Shaping an antibody against an ArsR family regulator

The target was an ArsR family transcriptional regulator from Limisphaerales, possibly a single domain of it: MHLEPHLLSCLDRLHPHLAREEVLTLEVNAWLSRPVTLTEVRRLLHRFEQQGWVVGVRAQAGHTLWKITSAGRAVLAEWELGL

The starting antibody Fv, numbered sequentially along each chain, was: VH: EVKLEESGGGLVQPGGSMKLSCAASGFEFENYQMDWVRQSPEKGLEWVAEIKSEKANLAIHYAESVKGRFTVSRDDSKSSVYLQMNSLRAEDTGIYYCSGDDFNYWGQGTLVTVSA VL: QVVLTQSPGIMSASPGEKVTITCSASSSIAYVYWFQQKPGTSPKLWIYSTSNLQSGVPARFRGSGSGTSYSLTISRMEAEDAATYYCQQVSPRSVTFGGGTKLEIK

Co-folded model of the target and the binder:
């Protein structure tokens, strides 16, 4: 089970719409046989941010909204094509 | 409202140096990668450099044509990105734009002319 | 590194004419981005992720393609569409623009 491609793919499908961590957790869990926690999704999003694949923006209410970058889409494409 | 404003361009002799600045406002600058793109009549648009956010470890990449001569940097406290250009050549002549948010935001550019 | 080759370099079209501008990649890529630029102005993101029109872009524009072959199509040329169009590809460590296509009104 590969959470990384699934999470990045969720962001790709939602682009250009910014997404909440809770929404992303629900989206990835909708088709995972073993659900992941919000904490696991948040940790992975920050790892993607460290690579420049996603951008996190703090909303006025204090939660973080996320979107994929073109670099993240390039990486997702490489994974999907086996490159 | 997002604004990017480049400055520091001008006339410089081959082999000379110049530093460009880009001041940003209207968005959370510290969260975004910034890019420099230049434009000339001969080559059109040419990507020059990127600098990622501090959260992306300030990772930097350059076009091969400028690697070793140009240095990109940022100062998040001033919402600014910079391009230090050394050993300038005639082919570096062009309009230099800064850009953000996956090339969604562009400044109006600053002209750099490298001529004897 | 991926090289993008645009064709044609310059073209003219009469009002109402269908226009197609091509962008060929030296190796397979997932997405192409298109920028429109008019003289004296900065480039504008026009089409993102191959086929999605940026907000405010007229519906007569269409982006399409996959692999190494991509295109921007204008179903009916209008005078305001005269501009230079650039395709772009982003990789994890570099960005490449095509050489541009200057589209003129006849």
């Amino acid at each position: 089970m590969h959470l990384e491609p699934h999470l990045l793919s969720c962001l790709d499908r939602l682009h250009p719409h910014l997404a909440r961590e809770e929404v992303l957790t629900l989206e990835v869990n909708a088709w995972l046989s073993r659900p992941v926690t919000l904490t696991e999704v948040r940790r992975l999003l920050h790892r993607f941010e460290q690579q420049g694949w996603v951008v996190g923006v703090r909303a006025q209410a204090g939660h973080t909204l996320w979107k994929i970058t073109s670099a993240g889409r390039a990486v997702l494409a490489e994974w999907e094509l086996g490159l | 409202e997002v604004k990017l404003e480049e400055s520091g361009g001008g006339l410089v002799q081959p082999g000379g140096s110049m530093k460009l600045s880009c001041a940003a406002s209207g968005f959370e600058f510290e969260n975004y990668q910034m890019d420099w793109v230049r434009q000339s009549p001969e080559k059109g648009l040419e990507w020059v450099a990127e600098i990622k956010s501090e959260k992306a470890n300030l990772a930097i990449h350059y076009a091969e044509s400028v690697k070793g001569r140009f240095t990109v940097s940022r100062d998040d406290s001033k919402s600014s990105v910079y391009l230090q250009m050394n050993s300038l050549r005639a082919e570096d002549t062009g309009i230099y734009y800064c850009s953000g948010d996956d090339f969604n935001y562009w400044g109006q550019g600053t002209l750099v002319t490298v001529s004897a | 590194q991926v090289v993008l080759t645009q064709s044609p370099g310059i073209m003219s079209a009469s009002p109402g004419e269908k226009v197609t501008i091509t962008c060929s990649a030296s190796s397979s890529i997932a997405y192409v981005y298109w920028f429109q630029q008019k003289p004296g102005t900065s480039p504008k993101l026009w089409i993102y992720s191959t086929s999605n029109l940026q907000s405010g872009v007229p519906a007569r524009f269409r982006g399409s393609g996959s692999g190494t072959s991509y295109s921007l199509t204008i179903s009916r040329m209008e005078a305001e569409d005269a501009a230079t169009y650039y395709c772009q590809q982003v990789s994890p460590r570099s960005v490449t623009f095509g050489g541009g296509t200057k589209l003129e009104i006849k």

Every structure and outcome here was computed, with no measured affinity behind any of them.

With VH N57F and VL A30W made together, the binder was predicted to bind far worse. The original residues had only grazed target Q50 and A77, and the variant had no reliable pose. Two large rings may have crowded those edges, but neither could be blamed alone.

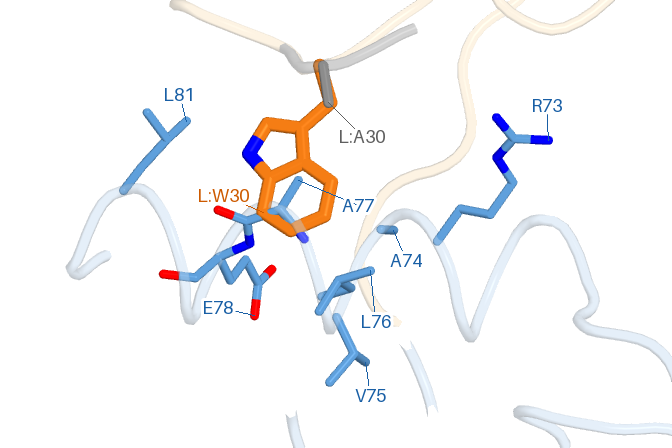
VL A30W is overlaid on the earlier pose near target A77, with the old side chain gray, the new one orange and target residues blue. Here and below, any dashes link polar atoms that lie close in one sampled model; some don't hold up in repeat predictions, and the text doesn't count them.

The modelled interaction of the variant with VL S28D, Y31F and Y48H lost much strength against the running best. VL S28 had made no steady contact, but VL Y31 had hydrogen-bonded to target D12 and packed on R73, while VL Y48 lay against target H15 and P16. Phenylalanine lacks tyrosine's hydroxyl, though with three changes and no dependable pose, the cause stayed open.

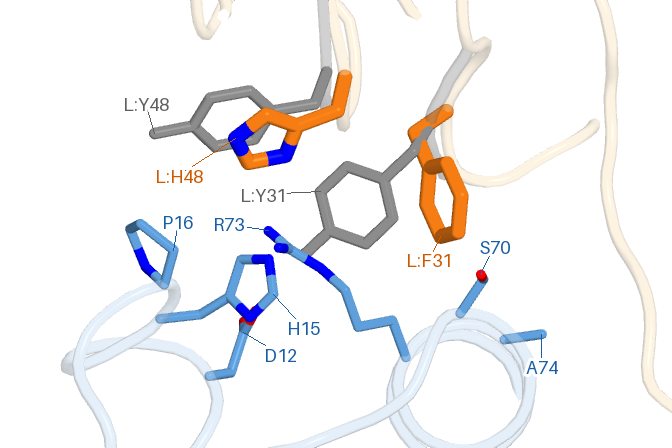
VL Y31F and Y48H are overlaid on the earlier pose near target D12, H15, P16 and R73.

The binder bearing VH A56I, D101F and D102P was expected to engage the target far less tightly than the running best. VH A56 had rested on target Q50, VH D101 had formed a salt bridge with target K67, and VH D102 had packed on target T69 and S70, hydrogen-bonding to the latter. Removing both CDR-H3 carboxylates plausibly explained why no convincing pose emerged.

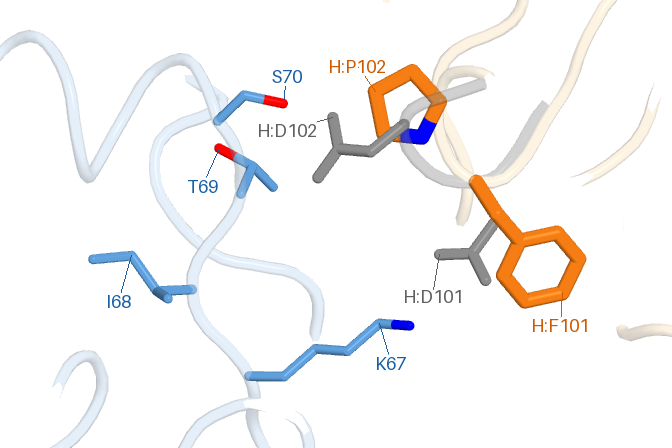
VH D101F and D102P are overlaid on the earlier pose near target K67, T69 and S70.

With VH N31F, the binder was predicted to bind far better, and this became the running best. The asparagine in CDR-H1 had merely brushed the target strand from V55 to V57. Phenylalanine packed on target V57 and R58, and VH E28 and Y32 also gained contact with V57. A broad nonpolar ring apparently suited this surface, although VH K55 now sat near the like charge of target R58.

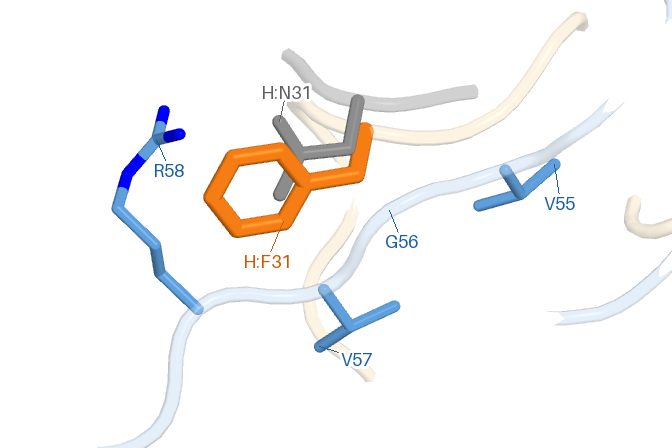
VH N31F is shown with target V55, G56, V57 and R58.

The interaction of the variant with VH D102L and VL Y48F lost much of its predicted strength, and no pose was trustworthy. Leucine could not reproduce the aspartate's hydrogen bonds to target S70. The effect of the other change, beside target H15, could not be separated out.

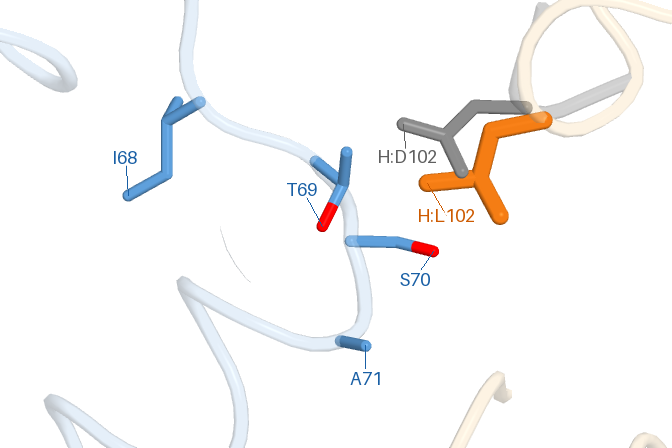
VH D102L is overlaid on the earlier pose near target T69 and S70.

The binder bearing VH D102Q alone was computed to engage far less tightly, again without a settled pose. Glutamine can hydrogen-bond, but it is longer and uncharged. The backbone and side chain of target S70 therefore seemed to need aspartate's short reach, its charge, or both.

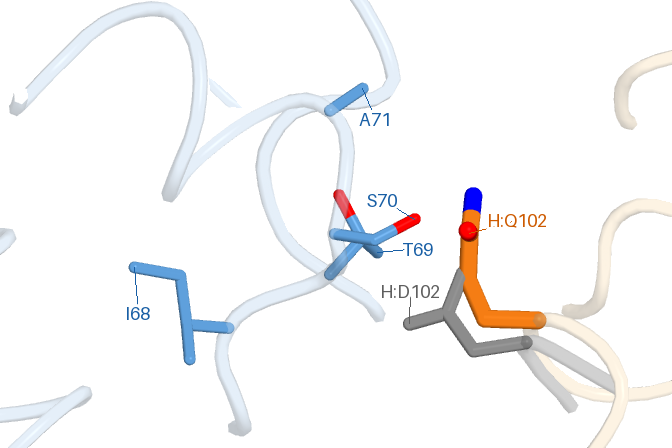
VH D102Q is overlaid on the earlier pose near target T69 and S70.

With VH Y32T, predicted binding was far worse. The tyrosine had covered target V55 and V57, whereas threonine made no steady contact, and neighbouring VH F31 lost V57 too. The two rings appeared to support each other on the strand.

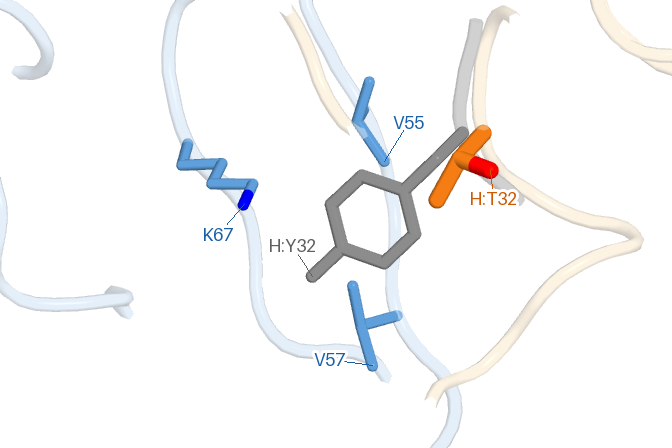
VH Y32T is shown with target V55, V57 and K67.

The modelled interaction of the variant with VH K55S, VL N52K and VL R93N gained strength, and all three changes were carried forward. Serine in CDR-H2 still packed on target E49 but removed the positive charge near target R58. VL K52 newly grazed target D12, VL position 93 stayed out of steady contact, and VL P92 regained target V75. Relief of repulsion was a plausible contributor, though no change was isolated.

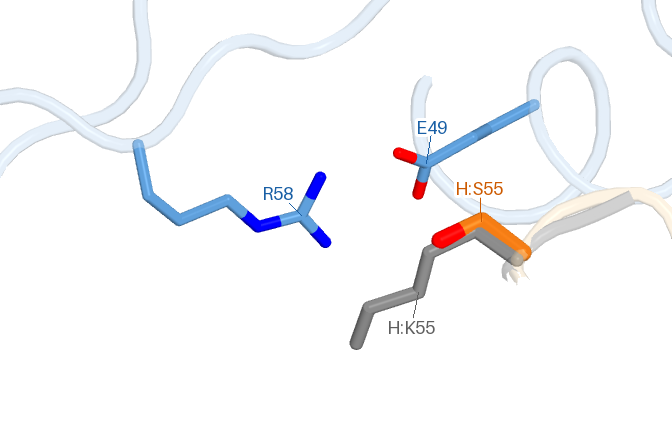
VH K55S is shown with target E49 and R58.

The binder bearing VH A56L was expected to engage far less tightly than the running best. Alanine had fitted against target Q50, and leucine left no credible pose. There was probably little room here, consistent with the earlier variant containing isoleucine.

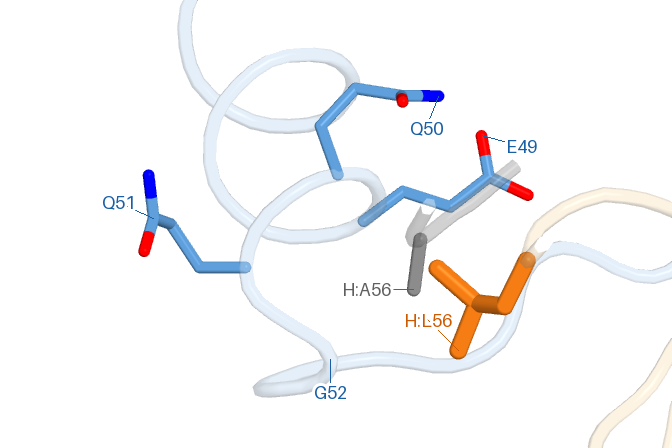
VH A56L is overlaid on the earlier pose near target E49 and Q50.

With VH E54K and VL Y48M, the binder was predicted to bind better, and both changes were kept. VH position 54 made no steady contact before or after, and the framework methionine packed on target H15 as tyrosine had. The contacts did not explain the gain.

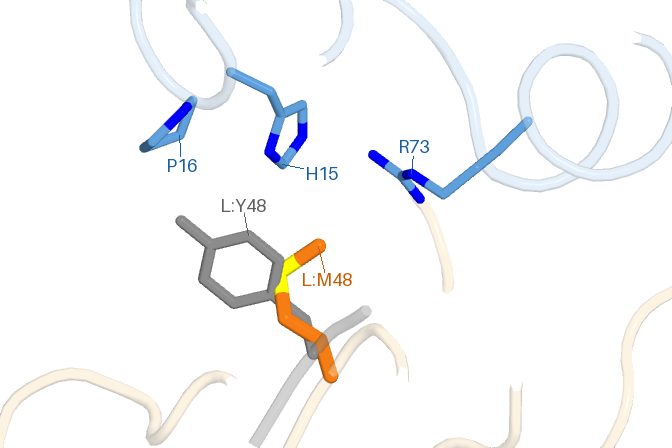
VL Y48M is shown with target H15, P16 and R73.

The computed interaction of the VH F31T variant lost much strength against the running best. Threonine gave up the packing on target V57 and R58 and only skimmed V55 and G56. The pose shifted, and VH E28 and Y32 lost V57 as well, suggesting that the ring had steadied the whole loop.

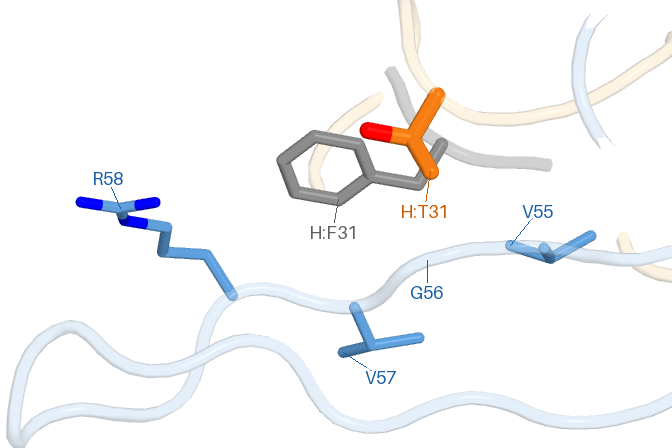
VH F31T is shown with target V55, G56, V57 and R58.

The binder bearing VH S55N was predicted to engage more tightly and became the running best. By then the serine both packed on and hydrogen-bonded to target E49, and asparagine did the same. Its amide may have met the carboxylate more comfortably, but the contacts showed no difference.

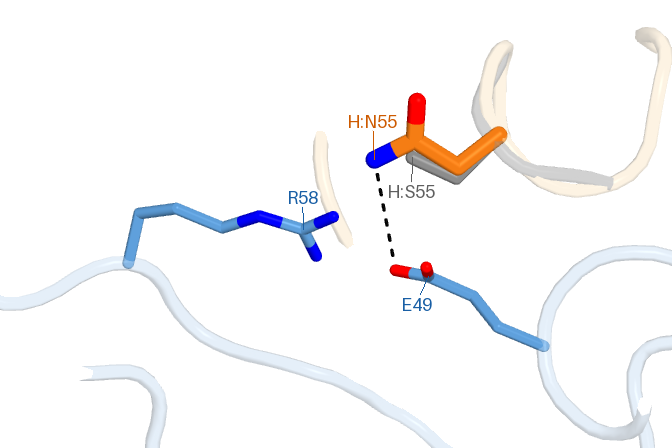
VH S55N is shown with target E49 and R58.

With VH F31I, the binder was expected to bind worse. Isoleucine packed on target V55 and V57, where phenylalanine had spanned G56 through R58, and VH E28 and Y32 lost V57. New contacts from VL S49, K52 and P92 to target R73, D12 and E78, respectively, did not compensate. A nonpolar side chain seemed to replace only part of what the ring offered.

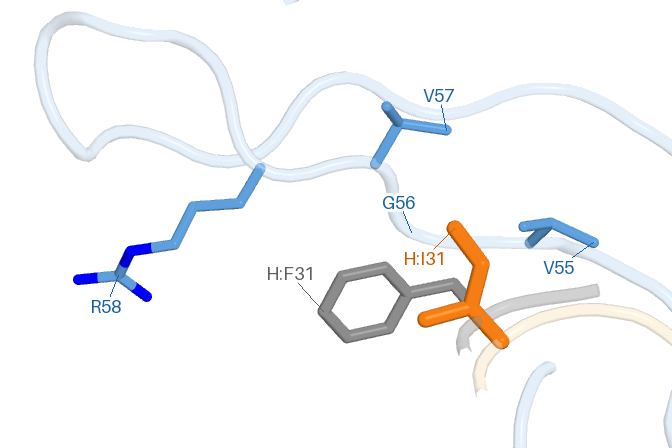
VH F31I is shown with target V55, G56, V57 and R58.

The modelled interaction of the VH N55K variant lost strength. Lysine still packed on target E49 but gave up the hydrogen bond. Although the opposite charges looked attractive, a shorter neutral donor apparently fitted better, perhaps because target R58 was also nearby.

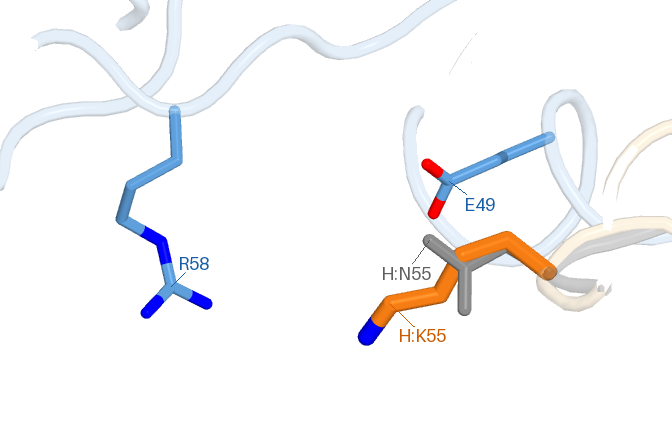
VH N55K is shown with target E49 and R58.

The binder bearing VH F31N was predicted to engage far less tightly. Restoring asparagine left only glancing contact with target V55 and G56, and VH E28 lost target V57. The ring evidently still mattered after the other improvements.

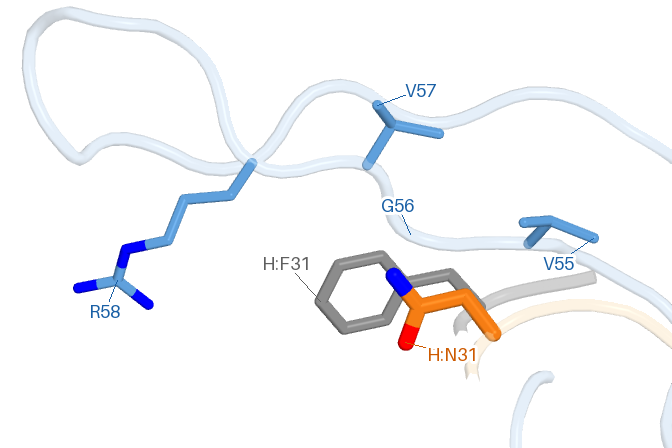
VH F31N is shown with target V55, G56, V57 and R58.

With VL Y33N, predicted binding was worse. This CDR-L1 tyrosine had hydrogen-bonded to target R73, while asparagine, probably too short, only brushed target S70. VL M48 and S49 picked up contacts with R73 without making up the loss.

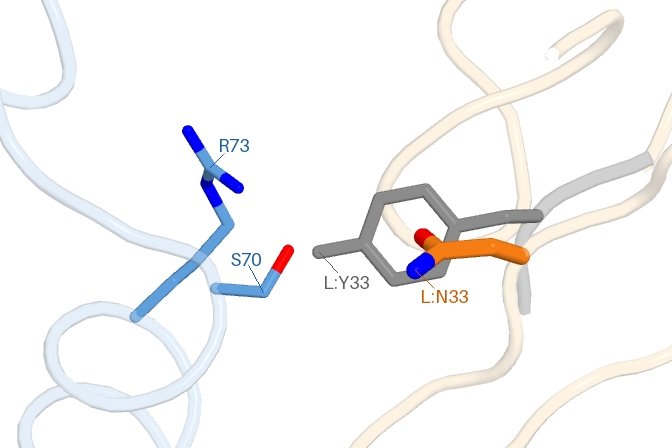
VL Y33N is shown with target S70 and R73.

The computed interaction of the VL P92W variant lost strength against the running best. Proline in CDR-L3 had packed on target A74 and V75, whereas tryptophan scarcely reached target A71. The compact ring seemed to fit this helix face better, and may also have held the loop in shape.

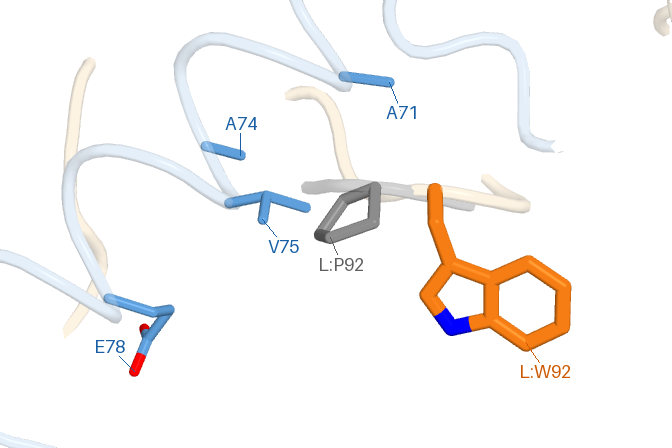
VL P92W is shown with target A71, A74, V75 and E78.

The binder bearing VH N57F, VH D102L and VL S91N was expected to engage far less tightly, and it had no reliable pose. VH N57 had only grazed target Q50, and VL S91 target A71 and A74. Losing the hydrogen bond from VH D102 to the target S70 backbone was the likeliest cause, given the glutamine result, though the other changes could have contributed.

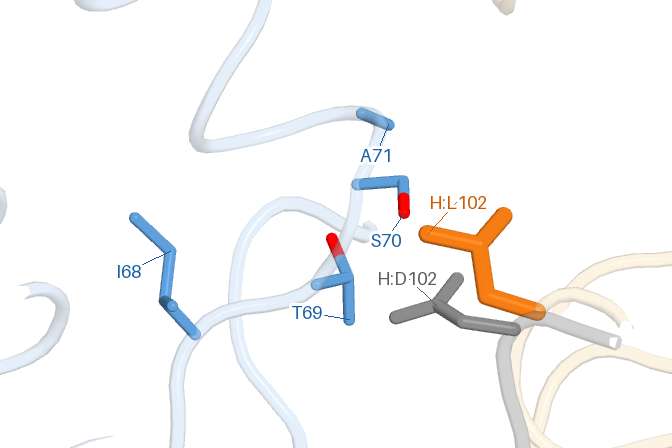
VH D102L is overlaid on the earlier pose near target T69, S70 and A71.

The best design overall carried VH N31F, E54K and K55N with VL Y48M, N52K and R93N. It was predicted to bind far better than the start, with a confidently modelled interface.

Its sequence was: VH: EVKLEESGGGLVQPGGSMKLSCAASGFEFEFYQMDWVRQSPEKGLEWVAEIKSKNANLAIHYAESVKGRFTVSRDDSKSSVYLQMNSLRAEDTGIYYCSGDDFNYWGQGTLVTVSA VL: QVVLTQSPGIMSASPGEKVTITCSASSSIAYVYWFQQKPGTSPKLWIMSTSKLQSGVPARFRGSGSGTSYSLTISRMEAEDAATYYCQQVSPNSVTFGGGTKLEIK

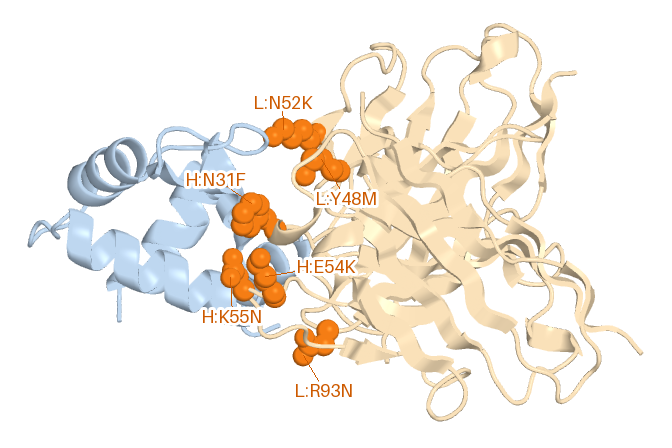
The final complex is shown with the target pale blue, the binder pale orange and side chains differing from the start as orange spheres.

The predictions favored aromatic rings at VH 31 and 32 over the target strand from V55 to R58, a neutral hydrogen-bonding asparagine at VH 55 for target E49, and a small alanine at VH 56. They favored aspartate at VH 102 for target S70, next to VH D101, whose salt bridge to target K67 persisted but was never tested alone. In VL, they favored tyrosine at 33 for target R73 and proline at 92 for target A74 and V75, with methionine at 48 acceptable against target H15. The changes to avoid were shrinking those aromatics, replacing VH D102, putting lysine at VH 55, and adding bulk at VH 56 or VL 92.